# Designing a minibinder against a Flavobacteriaceae ATPase

The target is an ATPase from Flavobacteriaceae.

Target sequence: MRLIRITLLLLLVSSIGFSQNNSFKTTIEVDGVCKMCKKRIEKACLKTKGVKFAVWNVKTHELNLIYNPKKVDLEAIKANIAAVGHDTNTLKAPEEVYVQLDACCKYRDPKVVEDHND

Starting binder sequence: MEEELKELVELARKIFKKVYGANMSEERVEDYIEDMLMDGVKNPEELEEMYLIMYNFFIKILEEEAKDEEIYYLVEEFLKKLEKFAEKLLNV

Backbone model:
């Protein structure tokens, strides 16, 4: 009951669009293949000050982000993802980091990606 | 308020350690929770948004980690305390 009241208030008030200054929502593609990749990608995002929400979808390879643009920009988030071995469409992980991933996580190899498809 | 915030931080610390491992520093988890909740305190309309962002994030953790009974318990308790925290801020 109380959660319903909070939700109704949000619907009535949030239509004004006040959240854009403190919350920026975006979706980016991040390469990866498995649940281990999911946890590594999400942890890298959450360790970044200003990130509020980070969920990577193992099937679509889409990372849904919400962050405070006054505290961090998207390029810093991408840099932290690359630093743990995961490519985005605009910033690639250094080779020396990527090669340290477990063999089952080597997403640059098409055979590894095909092996994780259902 | 301060006691309730500390309880939320402690629960989040346990949840993030189980989900993301020991490399999640306790100081970073505290900063995350405080940043989320203190941003909402500055603007009541943003409080509801911050509550829903955090609620939805911990629901996603629950959906993906439900087989771990300890994570299930921790997330349920976190969400209960988060709701009470948000209600108190709206009633101030």
């Amino acid at each position: 009951m109380r959660l319903i009241r909070i939700t109704l208030l949000l619907l009535l008030v949030s239509s004004i669009g006040f959240s854009q200054n403190n919350s920026f929502k975006t979706t980016i593609e991040v390469d990866g293949v498995c649940k281990m990749c999911k946890k590594r990608i999400e942890k890298a995002c959450l360790k970044t000050k200003g990130v509020k929400f980070a969920v990577w979808n193992v099937k679509t390879h889409e990372l849904n982000l919400i962050y405070n643009p006054k505290k961090v920009d998207l390029e810093a988030i991408k840099a932290n993802i690359a630093a743990v071995g995961h490519d985005t469409n605009t910033l690639k992980a250094p080779e020396e980091v990527y090669v340290q991933l477990d063999a089952c996580c080597k997403y640059r190899d098409p055979k590894v990606v095909e092996d994780h498809n259902d | 308020m301060e006691e309730e915030l500390k309880e939320l931080v402690e629960l989040a610390r346990k949840i993030f350690k189980k989900v993301y491992g020991a490399n999640m520093s306790e100081e970073r988890v505290e900063d995350y929770i405080e940043d989320m909740l203190m941003d909402g305190v500055k603007n009541p309309e943003e409080l509801e948004e911050m509550y829903l962002i955090m609620y939805n994030f911990f629901i996603k953790i629950l959906e993906e980690e439900a087989k771990d009974e300890e994570i299930y318990y921790l997330v349920e308790e976190f969400l209960k305390k988060l709701e009470k925290f948000a209600e108190k801020l709206l009633n101030v």

All structures and binding effects described here are computational estimates, and none has been checked by experiment.

## Binder helices 2 and 3

Problem: The starting binder is the current lead. What happens when its helix 3 receives the substitutions Glu46→Asn and Phe57→Asn?

Solution: Computed binding goes down sharply. Phe57 rests against target Leu46, Phe53 and Val55, whereas Asn57 keeps only Phe53 and hydrogen-bonds to the target backbone at Lys52. Binder position 46 loses its hydrogen bond to target Asn22, and the binder shifts. A small polar side chain probably covers the hydrophobic patch poorly, though either substitution could contribute.

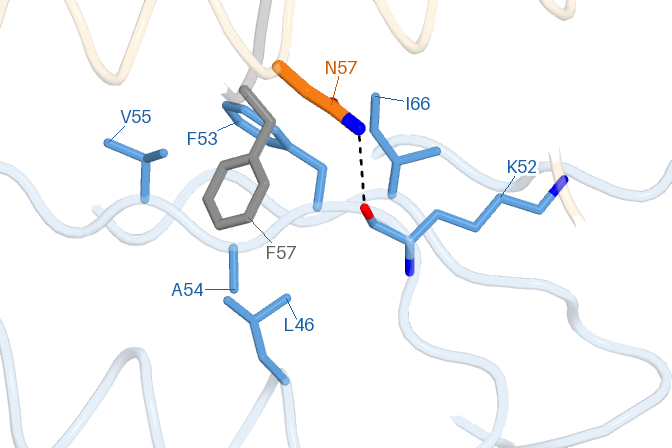
Phe57→Asn near target Leu46, Phe53 and Val55, with the old side chain gray, the new one orange and target residues blue. In every panel, a dashed line is a polar contact in that particular model; the text goes by what most predictions agree on, which may be fewer bonds.

Problem: How does a variant with Arg28→Ile in helix 2 and Glu49→Gln in helix 3 compare?

Solution: The modelled interaction is about unchanged, and the current lead stays. Ile28 still touches target Lys47 but cannot make arginine's hydrogen bonds to the backbone of target Leu46 and Thr48. Gln49 meets target Gln20, and binder Asp39 gains a salt bridge to target Lys71, which may compensate.

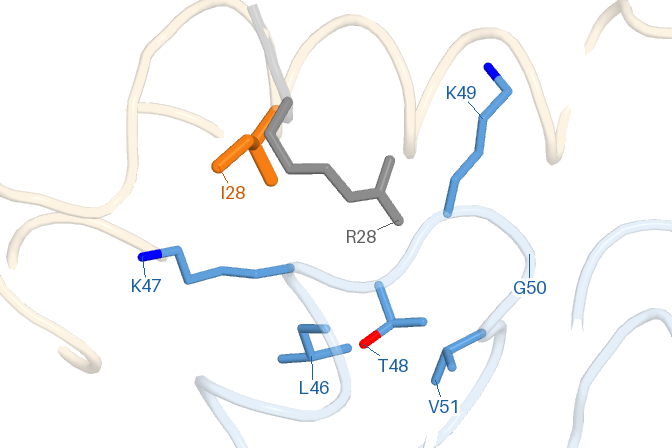
Arg28→Ile beside target Leu46, Lys47 and Thr48.

## Binder helix 1 and positions beyond it

Problem: What follows from Tyr20→Lys in helix 1 together with Glu49→His?

Solution: The pair is predicted to diminish binding greatly. Tyr20 lies against Lys39, Glu42, Lys43 and Leu46 of a target helix, with hydrogen bonds to Glu42 and Lys43. Lys20 makes no lasting contact, perhaps repelled by those lysines. His49 touches target Ser23, but the binder moves and its Phe57 loses target Leu46.

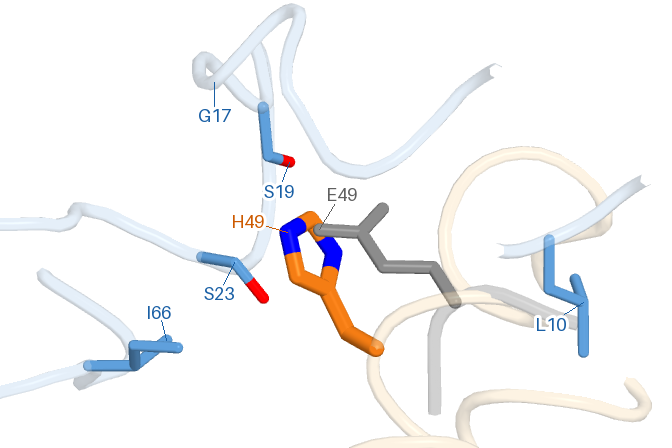
Glu49→His near target Ser19 and Ser23.

Problem: How do Tyr20→Glu and the loop substitution Asp39→Glu fare?

Solution: The calculation strongly disfavors them. Glu20 only grazes target Lys39, Glu39 loses aspartate's faint contacts with target Asn68 and Lys71, and the binder is displaced. A charge complementary to the nearby lysines appears to be no replacement for the broad tyrosine ring.

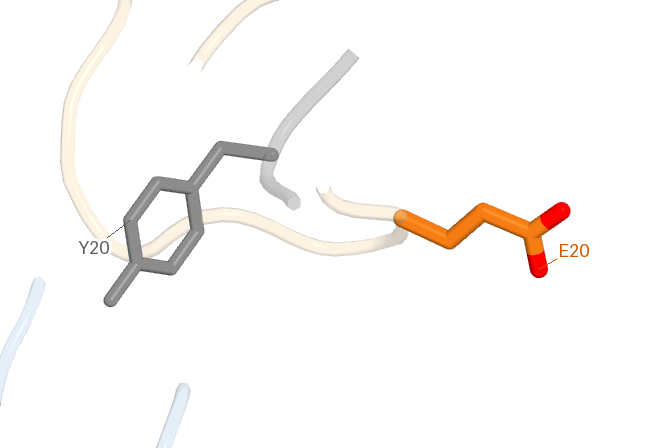
Tyr20→Glu with the old binder overlaid on the new pose and no target residue near enough to draw.

Problem: What about Tyr20→Gln combined with Arg28→Leu?

Solution: The modelled interaction gets much weaker. Gln20 reaches only target Lys39. Leu28 touches target Lys43 and Lys47 without arginine's hydrogen bonds, and binder Met24 loses target Leu46 and Lys47. Since a similar side chain, isoleucine, is tolerated at position 28, the missing tyrosine is the likelier cause.

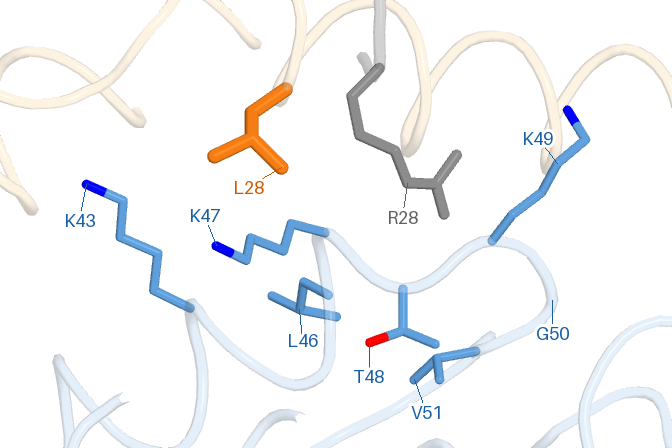
Arg28→Leu beside target Lys43, Leu46 and Lys47.

## Binder helix 2 and the target's lysines

Problem: Where does computed binding go with Met36→Lys in helix 2 and Tyr55→Arg in helix 3?

Solution: It goes down. Like methionine, Lys36 lies against target Lys52, and it adds a hydrogen bond to the backbone of target Val51 as the binder shifts. Position 55 goes from no stable contact to brushing target Leu9. Placing one lysine against another may cost more than the new bond returns.

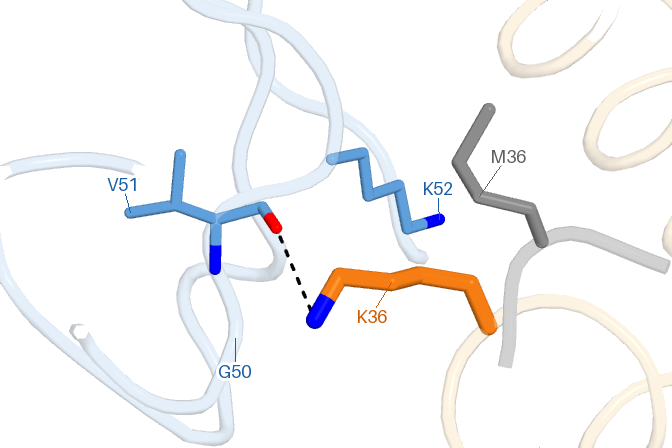
Met36→Lys next to target Gly50, Val51 and Lys52.

Problem: Suppose helix 2 carries both Arg28→Tyr and Asp35→Gln. What is predicted?

Solution: Computed binding stays roughly level, and the variant is not adopted. Tyr28 keeps target Lys47 but gives up the bonds to the target backbone. Asp35 forms salt bridges with target Lys49 and Lys71, while Gln35 hydrogen-bonds to Lys71 and the backbone of target Gly50. A neutral polar group seems able to serve here.

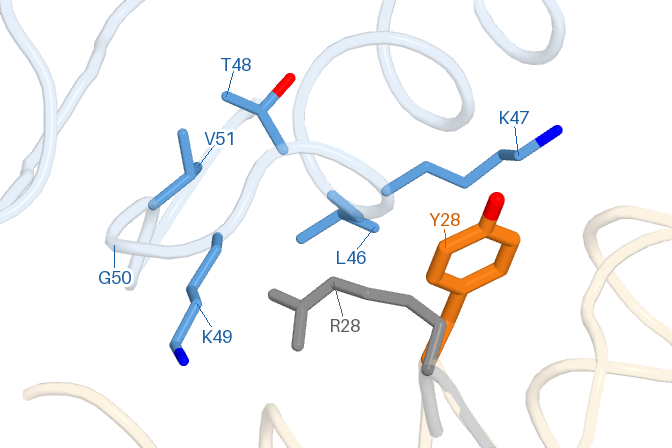
Arg28→Tyr alongside target Leu46 through Val51.

Problem: At the same positions, what do Arg28→Gln and Asp35→Tyr do?

Solution: They are predicted to diminish binding severely. Gln28 retains only target Lys47. Tyr35 leans on target Gly50, Lys52 and Lys71, but no hydrogen bonds replace the lost salt bridges. This lysine-rich surface may need a polar partner at position 35, although Gln28 could share the blame.

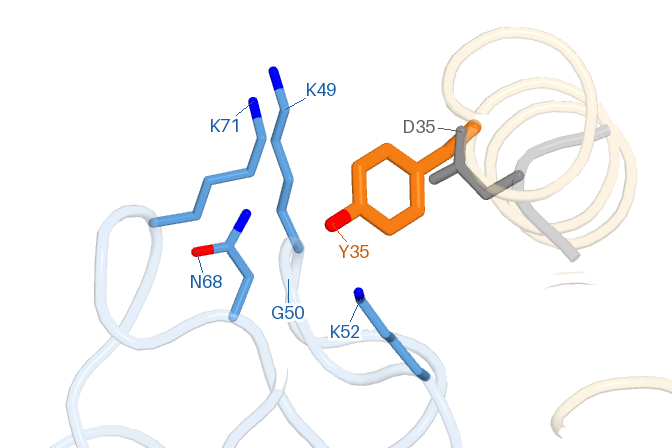
Asp35→Tyr among target Lys49, Gly50, Lys52 and Lys71.

Problem: How does the calculation treat Met36→Leu with Tyr55→Met?

Solution: This variant is disfavored. Leu36 touches target Lys52 just as methionine does, and neither residue at position 55 holds a contact with the target. A few interactions even appear elsewhere, so the contacts do not explain the decline.

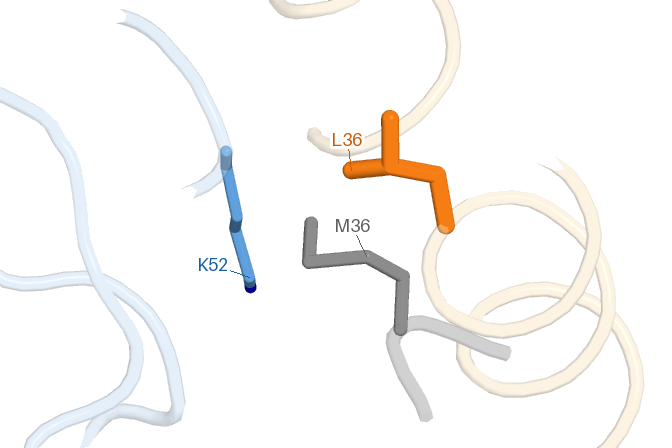
Met36→Leu beside target Lys52.

Problem: What results from Asp35→Glu together with Glu87→Lys in helix 4?

Solution: The pair is predicted to boost binding, and this variant becomes the current lead. Glu35 keeps the salt bridges to target Lys49 and Lys71, while Lys87 gives up the one to target Arg2. The longer acid may reach its lysines more comfortably, but the contacts show no obvious gain, and neither substitution can be credited alone.

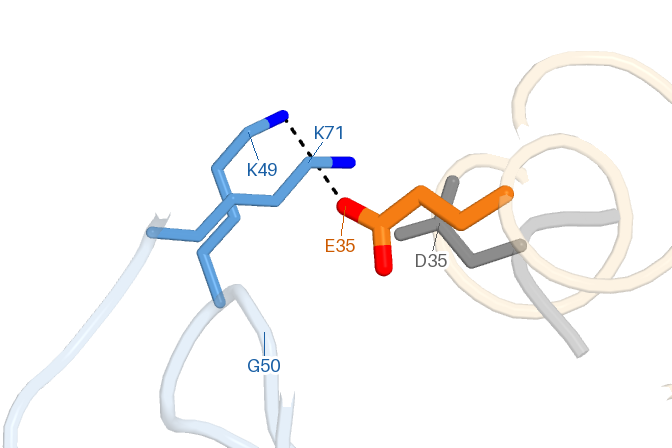
Asp35→Glu with target Lys49, Gly50 and Lys71.

## Binder helix 3 and the loops

Problem: With Glu35 and Lys87 carried forward, what is the effect of Glu49→Ser and Ile53→Trp in helix 3?

Solution: Computed binding falls steeply. Ile53 sits on target strand residues Lys52, Phe53 and Ile66. Trp53 keeps only Ile66 of these and touches target Ser23, to which position 49 no longer hydrogen-bonds. The binder shifts, suggesting that tryptophan is too bulky for this spot.

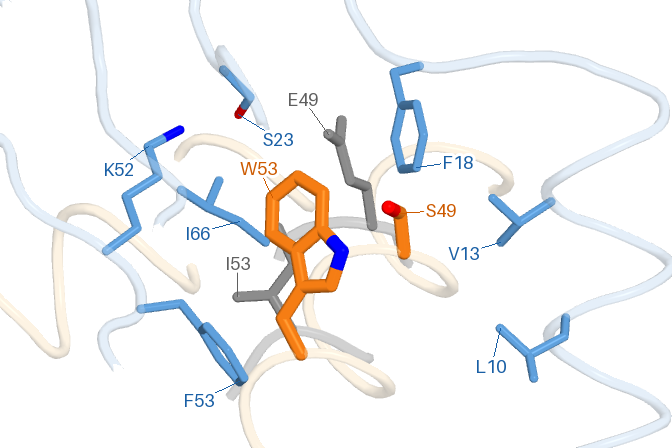
Ile53→Trp and Glu49→Ser near target Ser23, Lys52, Phe53 and Ile66.

Problem: In the same helix, how do Glu49→Gln and Leu52→Phe compare?

Solution: The calculation finds little difference, so the current lead stands. Gln49 loses the hydrogen bond to target Ser23, and binder position 52 has no persistent contact before or after. That bond seems dispensable, which points toward tryptophan as the trouble in the previous variant.

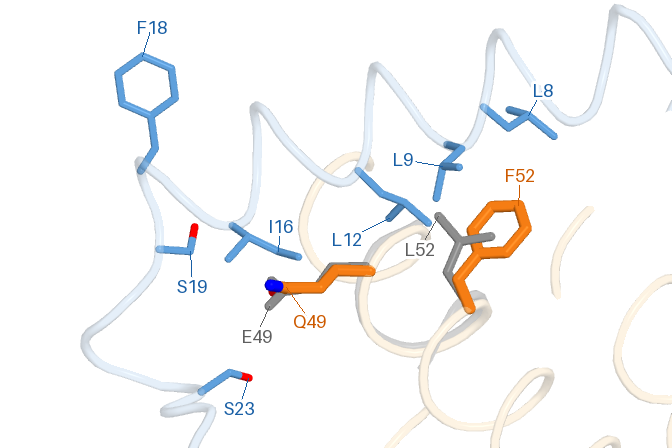
Glu49→Gln and Leu52→Phe with target residues including Leu9, Ser19 and Ser23.

Problem: What comes of two loop substitutions, Met24→Ala and Glu65→Asp?

Solution: The modelled interaction gets weaker. Met24 reaches target Leu46 and Lys47, while the short Ala24 reaches neither, and the binder settles differently. Asp65 preserves the salt bridges to target Lys35 and Lys39, so the lost nonpolar contact at position 24 is the more plausible cause.

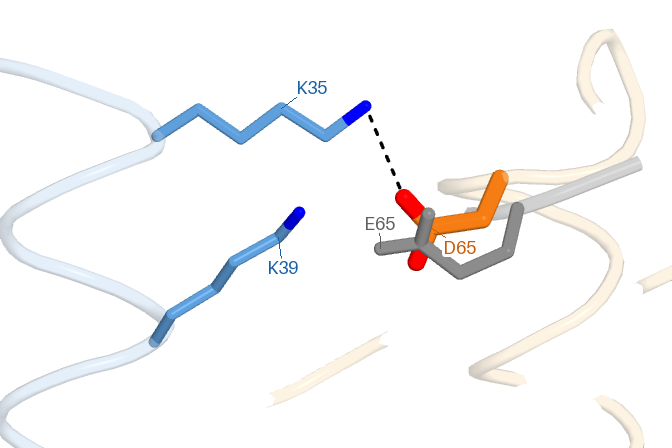
Glu65→Asp beside target Lys35 and Lys39.

## Around target Lys52

Problem: How does the binder respond to Met36→Phe in helix 2 and Met50→Glu in helix 3?

Solution: Computed binding goes up, making this variant the current lead. Both methionines lie against target Lys52. Phe36 maintains that contact, while Glu50 forms a salt bridge with the lysine and a hydrogen bond with target Ser23. A ring along the lysine's carbon chain and an acid at its charged tip plausibly suit it well, though the two effects are not separated. The binder also shifts: its Gly21 and Ala22 engage target Lys43, and its Tyr20 loses its hydrogen bonds.

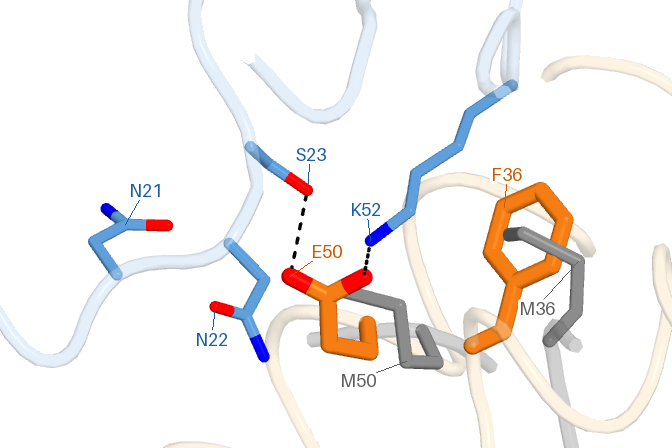
Met50→Glu and Met36→Phe near target Ser23 and Lys52.

Problem: With Phe36 and Glu50 now included, what do Arg28→Glu and Glu46→Ser bring?

Solution: They are heavily disfavored by the calculation. Glu28 touches target Lys47 but cannot donate arginine's hydrogen bonds to the backbone of target Leu46 and Thr48. The binder moves, undoing its Gly21 and Ala22 contacts. Ser46 loses only a glancing contact with target Gln20, so an acid facing backbone carbonyls is the likelier problem.

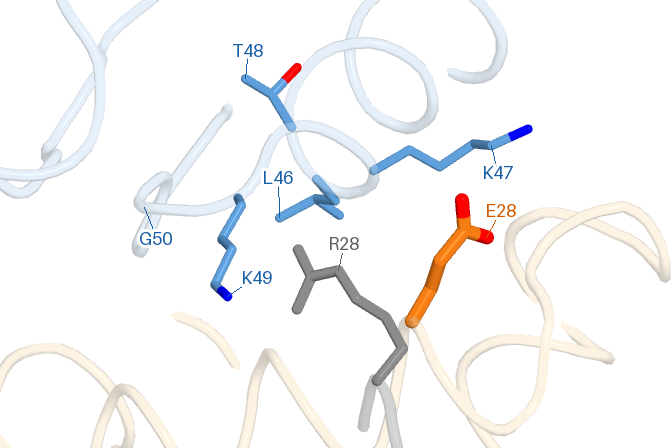
Arg28→Glu near target Leu46, Lys47 and Thr48.

Problem: What is expected from Arg28→Gln plus Tyr32→Phe, both in helix 2?

Solution: The pair is predicted to diminish binding. Gln28 trades arginine's contacts for one with target Lys47. Phe32 touches target Leu46 and Lys52 but, lacking a hydroxyl, loses the hydrogen bond to the Lys52 backbone. Both substitutions remove bonds to the target's main chain, and either could matter.

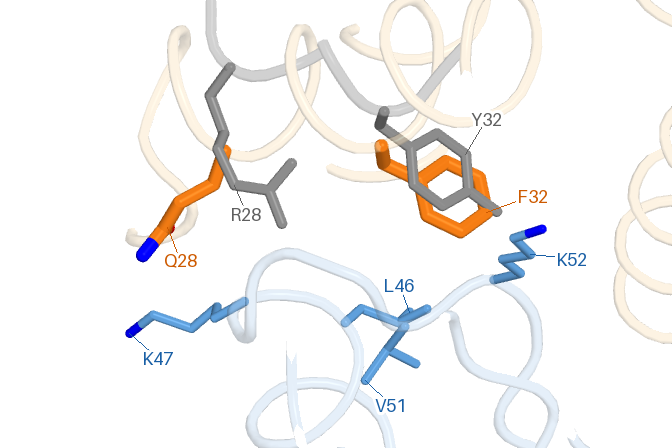
Arg28→Gln and Tyr32→Phe near target Leu46, Lys47 and Lys52, with the old binder overlaid on the new pose.

Problem: How does Val19→Trp in helix 1 fare alongside Phe36→Glu?

Solution: The modelled interaction becomes far weaker. Trp19 touches target Lys39 but lacks valine's backbone hydrogen bond to it. Glu36 stays against target Lys52 without forming a salt bridge, and binder Gly21 and Ala22 leave target Lys43 as the binder moves. Added bulk at 19 or the lost ring at 36 may be responsible.

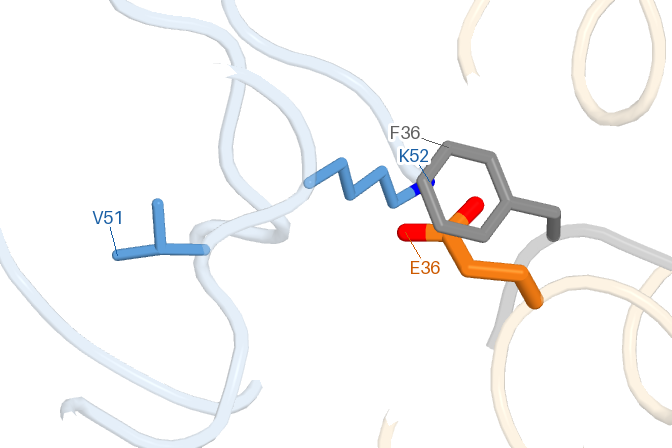
Phe36→Glu next to target Val51 and Lys52.

Problem: What happens with Glu46→Asp and Glu50→Phe in helix 3?

Solution: Computed binding drops a long way. Either acid at position 46 merely skims target Gln20. Phe50, however, loses both the salt bridge to target Lys52 and the hydrogen bond to target Ser23, and hardly reaches either residue. This supports the inference that the acid at position 50 is valuable.

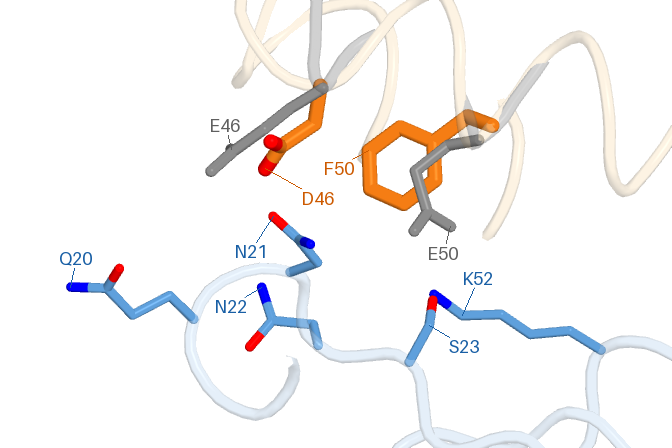
Glu50→Phe and Glu46→Asp near target Gln20, Ser23 and Lys52.

Problem: How does the calculation judge Glu35→Asp with Phe57→Glu?

Solution: It strongly disfavors the variant. Asp35 keeps the salt bridge to target Lys71 but loses a hydrogen bond to target Asn68. Glu57 retains target Phe53 while losing Leu46 and Val55. As with Asn57, a polar group on this hydrophobic patch is probably the main cost.

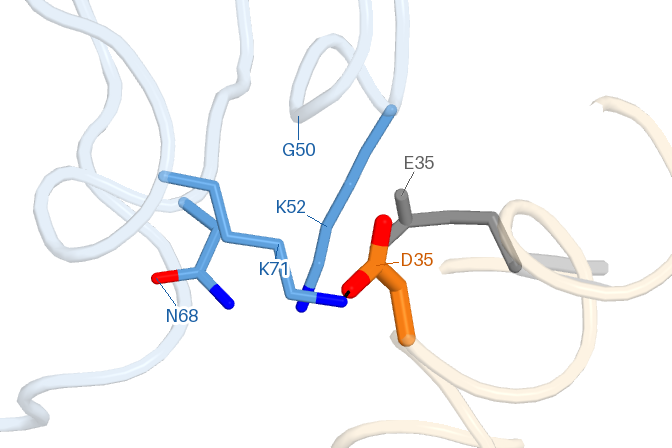
Glu35→Asp among target Lys52, Asn68 and Lys71.

## The whole interface

The best design carries Asp35→Glu, Met36→Phe, Met50→Glu and Glu87→Lys. Its predicted binding is far stronger than that of the starting binder, and its interface is modelled with confidence.

Final binder sequence: MEEELKELVELARKIFKKVYGANMSEERVEDYIEEFLMDGVKNPEELEEEYLIMYNFFIKILEEEAKDEEIYYLVEEFLKKLEKFAKKLLNV

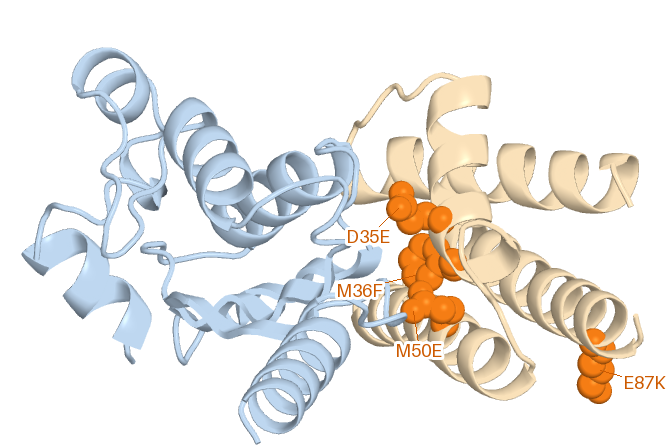
The final complex, with the target pale blue, the binder pale orange and side chains that differ from the start as orange spheres.

The predictions favor a binder that covers the target's hydrophobic patch and pairs acids with the surrounding lysines. For the nonpolar contacts, they favor aromatic Tyr20 against the target helix, Phe57 on target Leu46, Phe53 and Val55, a moderately sized Ile53 on target Ile66, and a long Met24 reaching target Lys47. Target Lys52 appears best served by binder Tyr32, Phe36 and Glu50 together. Binder Glu35 and Asp39 pair with target Lys71, while binder Glu64 and Glu65 pair with target Lys38 and Lys39. Binder Arg28 supplies hydrogen bonds to the target backbone, although variants with isoleucine or tyrosine there hold level with the starting design.

The calculation disfavors variants that swap the rings at binder positions 20 or 57 for nonaromatic polar side chains, shorten 24, put an acid at 28, place either charge or leucine at 36, or introduce a bulky aromatic at 35, 50 or 53. Because the substitutions come in pairs, each of these preferences remains an inference.